Mutating an antibody against a Providencia HEAT repeat protein

The antibody covers a mostly helical surface of a HEAT repeat domain-containing protein from Providencia. The light chain lies over a stretch rich in basic and hydrophobic residues, while the heavy chain reaches toward a more acidic one. Every structure and binding outcome here is an in silico prediction, not a measurement.

The target sequence is: MDKVIVGMLTKLTFRVNDEIKIAAISALGDFKATIEYNDAIIRIIDLCQDPNKEVAVSAINTLSKLSIYFLHSSLPKH

The starting antibody Fv is: VH: QVQLVQSGAEVRKPGASVTVSCKTSGYTLTNHDSVWVRQAPGQGLEWMGVINPETGKTYFAQKFKGRVTLTRDTSTSTVFMELSSLRSDDTAIYYCARDPFSERPSPNYVGFAFWGQGTLVTVSS VL: DIVMTQSPLSLPVTPGEAASISCRSSQSVENNIGINFLDWYLQKPGQSPQLLIYLADYLNTGVPHRFSGSGSGTEFTLKISRVEAEDVGVYYCMQSYKGITFGQGTKVEIK

Predicted starting complex, target first:
């Protein structure tokens, strides 16, 4: 389920329509399972360099949202 | 609106070099990698290499390493492909194309929607 | 290198018939989340290649809906539901998962 959802959202980021790209990027950022899939993270990083500044900003904001999930899941309790 | 316009046909002798130019318009050259593909007469398409025009970084198909040089001039929005040590089997139409992305950690290229018109290079004695 | 093999290499068709072209890769072109890095191009006589399909099944802007793509992993198909005279030319699949390689081409012509 999570892999299928992440895959479908990530594939939508390749659509030509920038509104669809931005919506898919934002949805990936709101889906915690995204952090488990390197191919999705790599795509979002690529989108930070998108020629459309609105797409790039959306990707940067999404990485910021996802970084919170990494911090909570990766913080060691010693 | 996006256009890639290539230089005219060339004739060379074996052992010489040739340079094909690809002048771009309707987009910012440094936002897109430029891809080079050739097609020998009656044959299929063959990838040669790619250049990132912002950094000048290049990647080549193994077959062409050592003989192909890709360069760019961002001030004229032009990329150049030079093929050296020409042989008769280098006779082909050479195409430039635009990659939809640039400067990515991912090596994947997707959807070459914009192509130059092709440049015939003939190598004969 | 990933080798791309097309079948058939020559495809004579009658206008209005369906056509199907297959493309097989020597290695999977699918990444870990199910995205297939496989494009289809048409080269009409005397023209540059034109993009028809990208990522196995996405139709490029302006391409008629009679064209469709399918497949995953190592096997892919391009279908034309009703061939028109303007569809003649050579069709190429291309993988971009590891480097770039093209299939050898399928020549579609009116019989």
């Amino acid at each position: 389920m999570d892999k299928v959802i992440v895959g479908m959202l990530t594939k939508l980021t390749f659509r030509v329509n920038d509104e669809i790209k931005i919506a898919a990027i934002s949805a990936l950022g709101d889906f915690k399972a995204t952090i488990e899939y390197n191919d999705a993270i790599i795509r979002i990083i690529d989108l930070c360099q998108d020629p459309n500044k609105e797409v790039a900003v959306s990707a940067i904001n999404t990485l910021s949202k996802l970084s919170i999930y990494f911090l909570h899941s990766s913080l060691p309790k010693h | 609106q996006v256009q890639l316009v290539q230089s005219g046909a060339e004739v060379r002798k074996p052992g010489a070099s040739v340079t094909v130019s690809c002048k771009t318009s309707g987009y910012t050259l440094t936002n897109h990698d430029s891809v080079w593909v050739r097609q020998a007469p009656g044959q299929g398409l063959e990838w040669m290499g790619v250049i990132n025009p912002e950094t000048g970084k290049t990647y080549f198909a193994q077959k062409f390493k050592g003989r192909v040089t890709l360069t760019r001039d961002t001030s004229t929005s032009t990329v150049f492909m030079e093929l050296s040590s020409l042989r008769s089997d280098d006779t082909a139409i050479y195409y430039c194309a635009r990659d939809p992305f640039s400067e990515r950690p991912s090596p994947n290229y997707v959807g070459f929607a914009f192509w130059g018109q092709g440049t015939l290079v003939t190598v004969s004695s | 290198d990933i080798v791309m093999t097309q079948s058939p290499l020559s495809l004579p068709v009658t206008p209005g018939e369906a056509a199907s072209i297959s493309c097989r890769s020597s290695q999977s072109v699918e990444n870990n989340i199910g995205i297939n890095f496989l494009d289809w191009y048409l080269q009409k006589p005397g023209q540059s290649p034109q993009l028809l399909i990208y990522l196995a099944d996405y139709l490029n802007t302006g391409v008629p809906h009679r064209f469709s793509g399918s497949g995953s992993g190592t096997e892919f198909t391009l279908k034309i539901s009703r061939v028109e005279a303007e569809d003649v030319g050579v069709y190429y699949c291309m993988q971009s998962y590891k480097g770039i390689t093209f299939g050898q081409g399928t020549k579609v012509e009116i019989k």

Numbering runs sequentially along each chain, without an antibody scheme. Each design mutates the incumbent, the best antibody so far, and is compared with it.

The first design combines heavy-chain Arg104Pro and light-chain Tyr58Trp. Arg104, in CDR-H3, rests against target Asp46. Tyr58, in CDR-L2, contacts target Lys11 and Arg15 and hydrogen-bonds to the Lys11 backbone. As long as both mutations are included, the antibody is predicted to fall far short of the incumbent. No reliable bound structure emerges. Proline may distort the loop, but neither mutation is isolated.

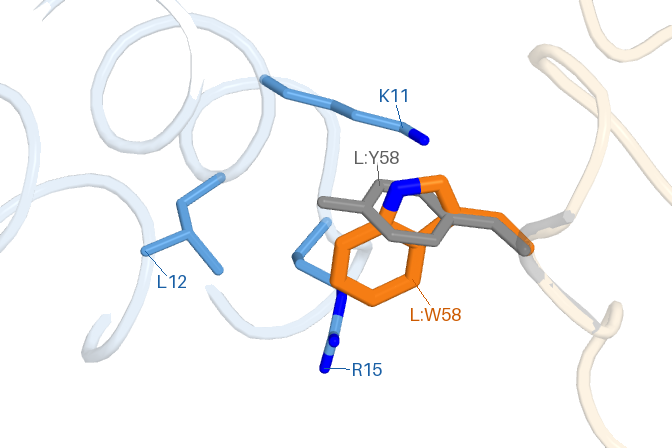
Light-chain Tyr58Trp is overlaid on the earlier pose, with the old side chain gray, the new one orange and target Lys11, Leu12 and Arg15 blue. The close-ups each come from a single predicted structure, whose polar contacts are dashed; a bond that most other predictions lack is treated as absent in the text.

Next come heavy-chain Ser34Met and Ser102Lys. Ser34, in CDR-H1, has no lasting target contact, and Ser102, in CDR-H3, only grazes target Gln49. The pair may leave the antibody about equally potent in predicted binding, so the incumbent stays. Neither replacement engages the target further, which probably explains the tie.

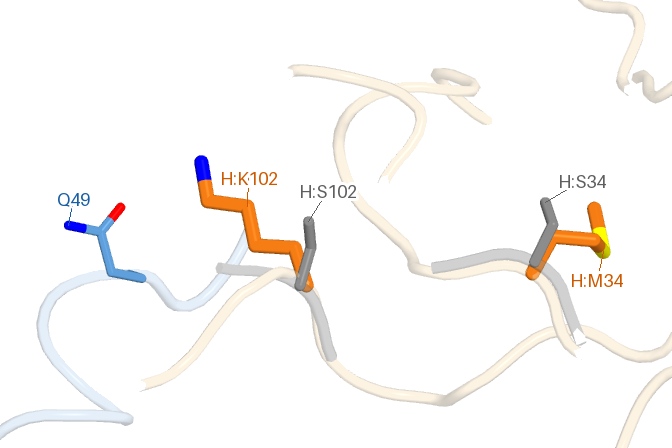
Heavy-chain Ser102Lys and Ser34Met are shown with target Gln49.

Heavy-chain Ser102Gly is paired with light-chain Thr61Ile, at a CDR-L2 position that brushes target Val16. When these are applied, predicted binding weakens sharply. The model cannot place the antibody with confidence. Such faint original contacts do not explain this, though glycine might loosen CDR-H3.

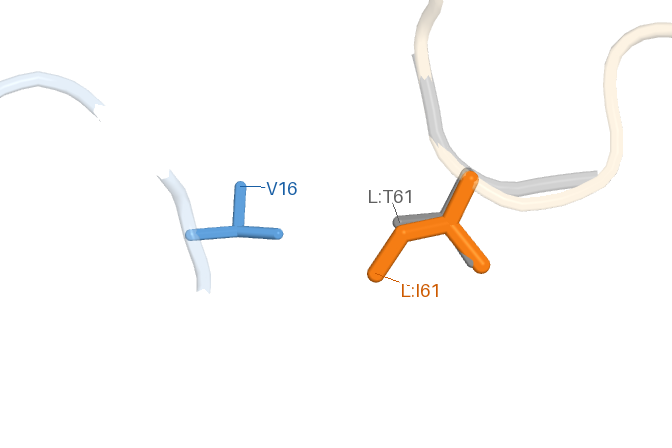
Light-chain Thr61Ile is shown with target Val16.

Another design joins heavy-chain Phe101Met and light-chain Asp57Phe. Phe101, in CDR-H3, skims target Phe14 and Arg43, while Asp57, in CDR-L2, forms a salt bridge with target Lys11. With both included, the antibody is expected to underperform the incumbent badly. Its placement is uncertain. Phenylalanine cannot balance the lysine's charge, a plausible cause, though methionine may contribute.

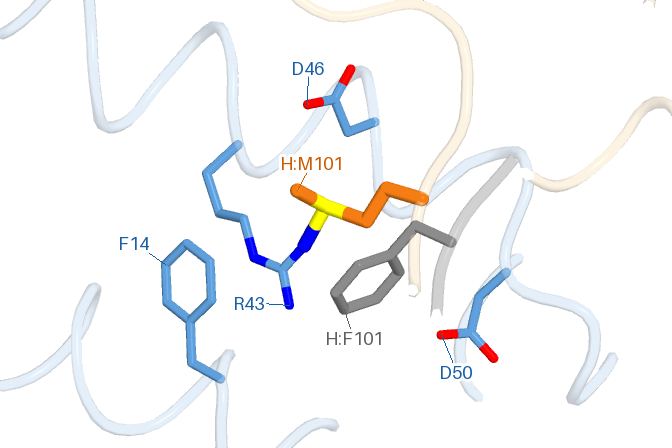
Heavy-chain Phe101Met is shown with target Phe14, Arg43, Asp46 and Asp50.

Light-chain Ile35Arg and Leu55Asn change residues that flank target Lys11. Ile35, in CDR-L1, also contacts target Thr10. Leu55, in CDR-L2, also contacts target Phe14 and makes a backbone hydrogen bond to Lys11. These mutations may render the antibody far less potent, the model predicts. No dependable pose results. Polar replacements probably suit the lysine's hydrocarbon stem poorly, and arginine brings a like charge.

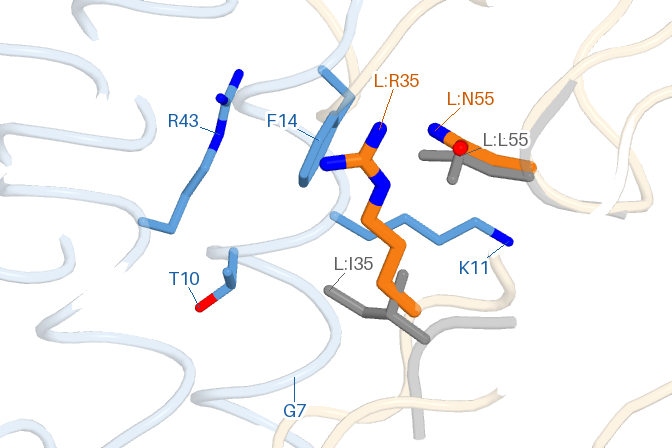
Light-chain Ile35Arg and Leu55Asn are overlaid on the earlier pose near target Thr10, Lys11 and Phe14.

Heavy-chain Ser102Phe and light-chain Tyr58Thr replace the serine near target Gln49 and the ring against target Lys11 and Arg15. When they are applied, modelled binding weakens. Phe102 still only grazes Gln49, and Thr58 loses the hydrogen bond and hardly reaches either basic residue. A broad ring likely covers those long side chains better.

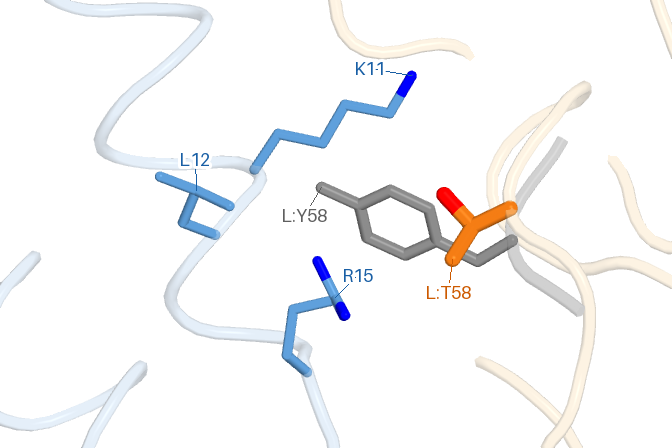
Light-chain Tyr58Thr is shown with target Lys11, Leu12 and Arg15.

The same serine changes in heavy-chain Ser102Asp, alongside light-chain Ile35Leu beside target Thr10 and Lys11. As long as both are present, the antibody is predicted to trail the incumbent by a wide margin. The complex is left unresolved. Aspartate may be unwelcome near target Asp46 and Asp50, or isoleucine's exact branching may matter.

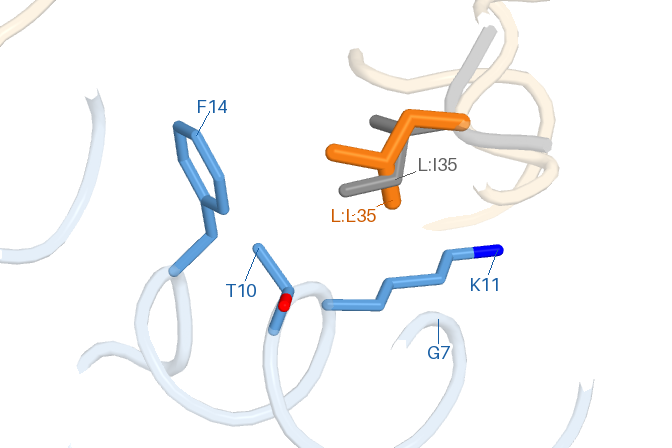
Light-chain Ile35Leu is shown with target Gly7, Thr10, Lys11 and Phe14.

Light-chain Tyr54Ile and Thr61Phe alter the interface's edge. Tyr54, a framework residue, lightly touches target Phe14, Arg15 and Val16, and Thr61 brushes Val16. The pair may make the antibody less potent in computed binding. Ile54 keeps only a faint touch on Phe14, and Phe61 finds no stable partner, suggesting that even light peripheral contacts help.

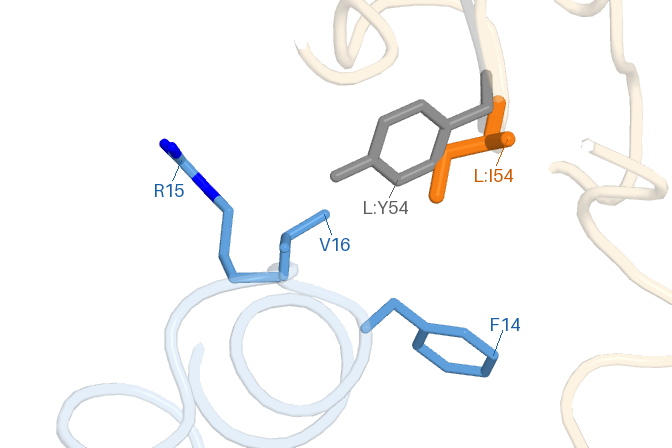
Light-chain Tyr54Ile is shown with target Phe14, Arg15 and Val16.

Light-chain Ile33Lys and Ile35Tyr both fall in CDR-L1. Ile33 nestles among target Gly7, Thr10, Tyr37, Asp39 and Ala40, with Ile35 against Thr10 and Lys11. When both are applied, binding is expected to weaken greatly. The model settles on no pose. A charged chain and a bulky ring probably fit badly where compact hydrophobic residues sit.

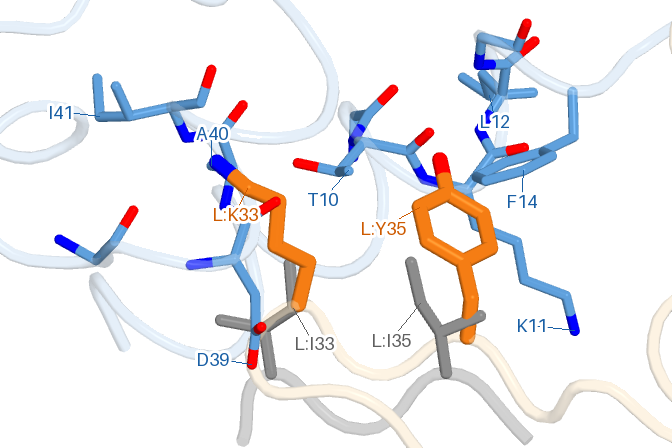
Light-chain Ile33Lys and Ile35Tyr are overlaid on the earlier pose near target Thr10, Lys11, Tyr37, Asp39 and Ala40.

Heavy-chain Ser102Gly, near target Gln49, returns with light-chain Ile35Asp, beside target Thr10 and Lys11. With these included, the antibody is predicted to bind far worse than the incumbent. Again there is no trustworthy structure. Aspartate could in principle pair with Lys11, but isoleucine's nonpolar shape may matter more. The glycine remains a suspect too.

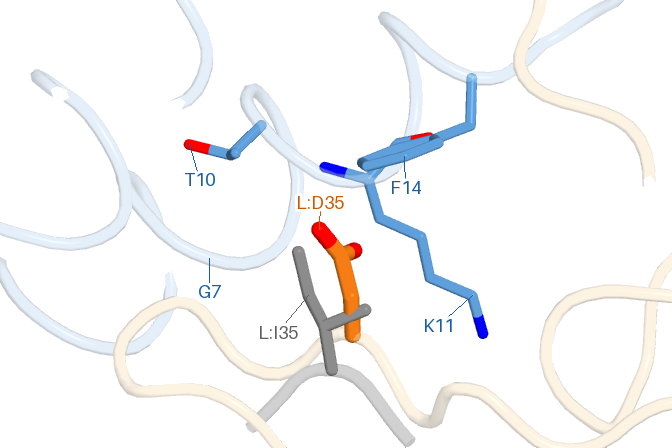
Light-chain Ile35Asp is overlaid on the earlier pose near target Gly7, Thr10, Lys11 and Phe14.

Heavy-chain Phe101Gln and light-chain Tyr54Met replace rings that each skim target Phe14. They may render the antibody much less potent, according to the model. The binding arrangement becomes uncertain. The faint original contacts do not account for so large a change, although the rings might support neighboring loops.

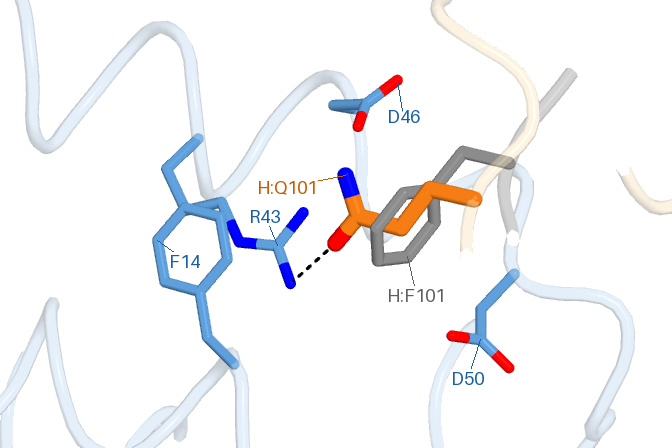
Heavy-chain Phe101Gln is shown with target Phe14, Arg43, Asp46 and Asp50.

Heavy-chain Pro107Arg changes a CDR-H3 residue with no lasting target contact, and light-chain Tyr58Trp again replaces the ring against target Lys11 and Arg15. When these are applied, predicted binding strengthens greatly, and this design becomes the incumbent. Arg107 lies against target Ile42 and Asp46 and forms a salt bridge with the latter. Trp58 gives up the hydrogen bond but spreads across target Lys11, Leu12 and Arg15. Light-chain Phe37 now meets target Phe14, while heavy-chain Arg104 eases off Asp46. Charge pairing and wider aromatic coverage may both help. Trp58 also appears in the first design, so its accompanying mutation evidently matters.

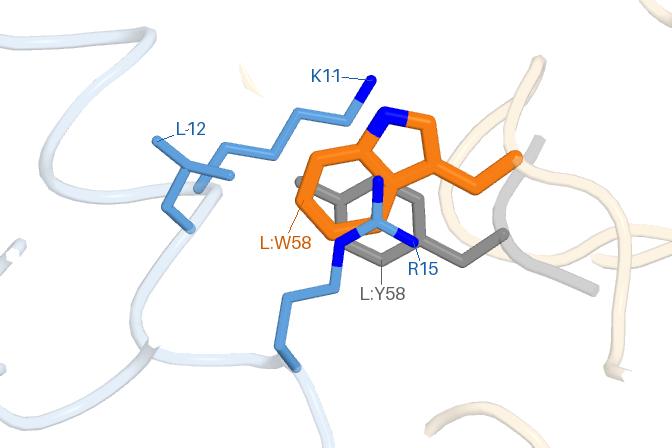
Light-chain Tyr58Trp is shown with target Lys11, Leu12 and Arg15.

On this new background come heavy-chain Arg104Lys and light-chain Asn31Ile. Arg104 now only grazes target Asp46 and Gln49, and Asn31, in CDR-L1, rests on target Asp39. As long as both are included, the antibody is expected to lag far behind the incumbent. Lys104 just brushes Gln49, Ile31 still meets Asp39, and light-chain Asn32 gains a backbone hydrogen bond to target Lys3. Heavy-chain Arg107 stops packing against Asp46, so CDR-H3 may have shifted unfavorably.

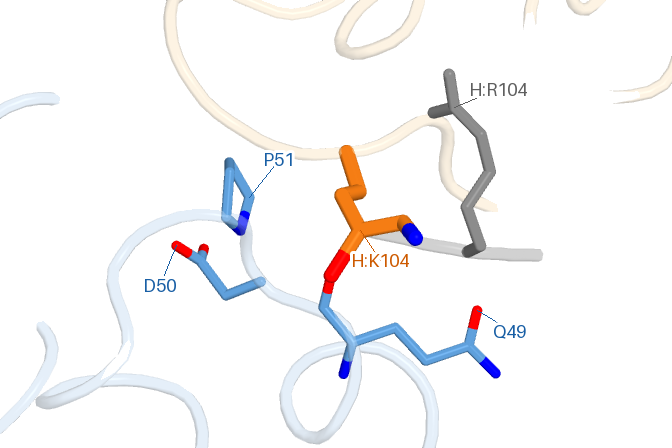
Heavy-chain Arg104Lys is shown near target Gln49, Asp50 and Pro51, with the earlier antibody overlaid on the new pose.

Heavy-chain Pro105Phe changes a residue skimming target Asp46 and Gln49, while light-chain Ile33Pro changes the one nestled between target Thr10 and Tyr37. The pair may render the antibody less potent in modelled binding. Phe105 meets target Ile45 and Asp46, heavy-chain residues 104 to 106 gain hydrogen bonds, and light-chain Glu30 pairs with target Lys3. However, heavy-chain Arg107 loses its packing and salt bridge, and Pro33 holds only target Val6, Gly7 and Tyr37. The losses apparently outweigh the gains.

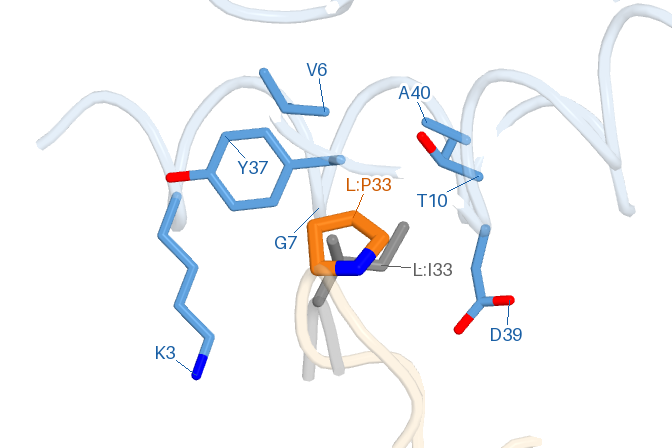
Light-chain Ile33Pro is shown with target Val6, Gly7, Thr10, Tyr37, Asp39 and Ala40.

Heavy-chain Ser102Asn, at a position now grazing target Pro51, accompanies light-chain Trp58Ala, at the ring covering target Lys11, Leu12 and Arg15. When they are applied, computed binding drops steeply. Neither new residue holds the target. In the heavy chain, Phe101 leaves target Phe14, Glu103 loses a salt bridge to target Arg43, and Arg107 no longer packs against target Asp46. As with threonine, a small residue at light-chain 58 probably leaves too much uncovered.

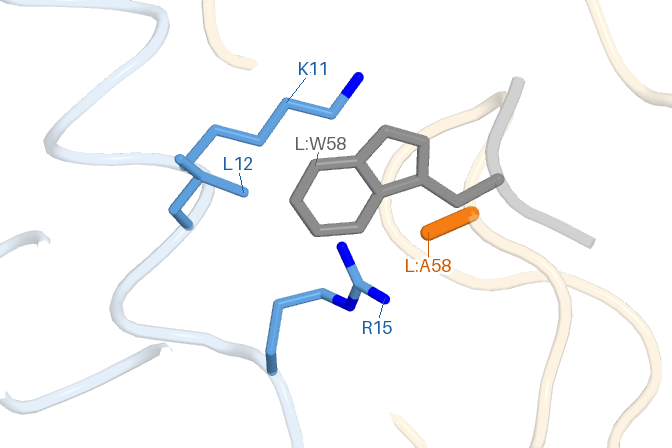
Light-chain Trp58Ala is shown with target Lys11, Leu12 and Arg15.

Heavy-chain Arg107Thr and light-chain Ile33Ala replace the salt-bridge partner of target Asp46 and the isoleucine between target Thr10 and Tyr37. With both included, the antibody is predicted to underperform the incumbent heavily. Thr107 loses touch with the target, and Ala33 makes only glancing contacts. Both seem too short, and new hydrogen bonds from heavy-chain Ser106 to target Asp46 and light-chain Asn32 to target Asp39 do not compensate.

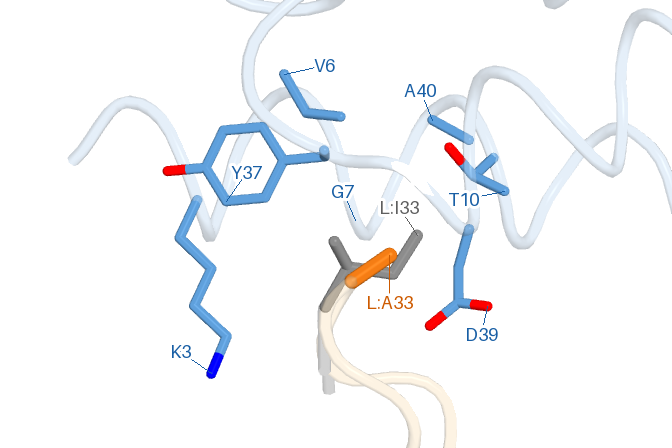
Light-chain Ile33Ala is shown with target Gly7, Thr10, Tyr37, Asp39 and Ala40.

Light-chain Asn32Phe and Leu55His alter residues with backbone hydrogen bonds to target Asp39 and Lys11, respectively. Leu55 also rests on target Phe14. These mutations may render the antibody far less potent, the model predicts. No convincing complex forms. Backbone bonds can survive substitution, so the likelier problem is that either ring crowds its site.

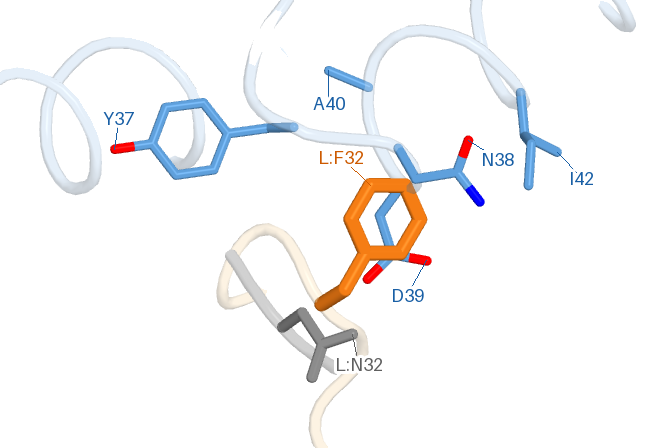
Light-chain Asn32Phe is overlaid on the earlier pose near target Tyr37, Asp39, Ala40 and Ile42.

Heavy-chain Phe101Leu and Ser102Lys change neighbors that rest on target Phe14 and graze target Pro51, respectively. When both are applied, binding is predicted to strengthen, and the design becomes the incumbent. Leu101 now meets target Asp46 and Asp50, and Lys102 lies against target Gln49. Heavy-chain His32, Arg104 and Pro105 gain packing on target Pro51, Asp46 and Ile45, respectively, while heavy-chain Glu103 loses its salt bridge and Arg107 its packing. The loop seems to resettle along the acidic stretch, where lysine's charge may help. Ser102Lys brings no gain in the earlier design with Ser34Met, so any benefit probably depends on context.

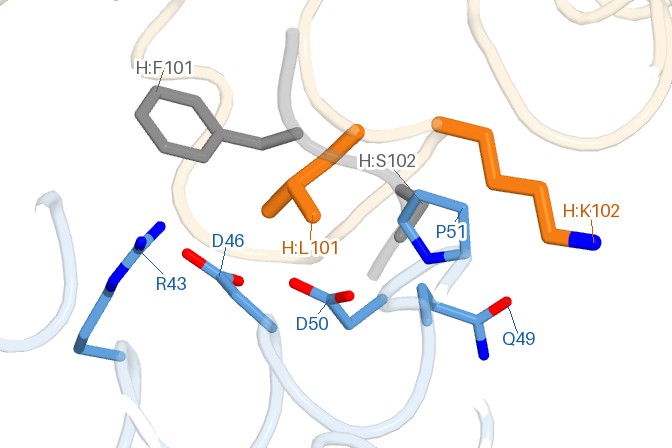
Heavy-chain Phe101Leu and Ser102Lys are shown near target Arg43, Asp46, Gln49, Asp50 and Pro51, with the earlier antibody overlaid on the new pose.

This design is the best overall, carrying heavy-chain Phe101Leu, Ser102Lys and Pro107Arg with light-chain Tyr58Trp. Its interface is confidently modelled, and it is predicted to bind far better than the starting antibody.

Its sequence is: VH: QVQLVQSGAEVRKPGASVTVSCKTSGYTLTNHDSVWVRQAPGQGLEWMGVINPETGKTYFAQKFKGRVTLTRDTSTSTVFMELSSLRSDDTAIYYCARDPLKERPSRNYVGFAFWGQGTLVTVSS VL: DIVMTQSPLSLPVTPGEAASISCRSSQSVENNIGINFLDWYLQKPGQSPQLLIYLADWLNTGVPHRFSGSGSGTEFTLKISRVEAEDVGVYYCMQSYKGITFGQGTKVEIK

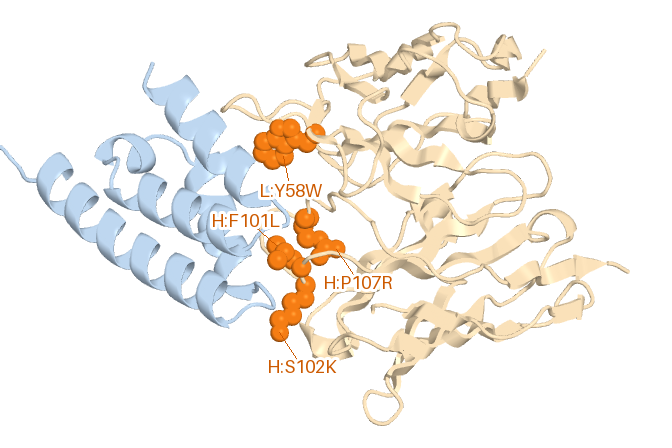
The final complex shows the target in pale blue, the antibody in pale orange and the mutated side chains as orange spheres.

Because mutations come in pairs, individual preferences remain inferences. Around target Lys11 and Phe14, the predictions favor a large aromatic at light-chain 58, nonpolar Ile35 and Leu55, and Asp57 to balance the lysine. Light-chain Phe37 and Tyr54 and heavy-chain Val110 further enclose Phe14. Toward target Tyr37 and Asp39, they favor keeping light-chain Ile33 and its neighboring asparagines.

Along target Asp46 to Pro51, the predictions favor a basic CDR-H3 with Lys102, Arg104 and Arg107, although Arg107 is not among the final design's firm contacts. Leu101 and Pro105 supply packing, and Ser106 hydrogen-bonds to Asp46. The predictions argue against shrinking light-chain 58, replacing either CDR-L1 isoleucine, or placing glycine or aspartate at heavy-chain 102.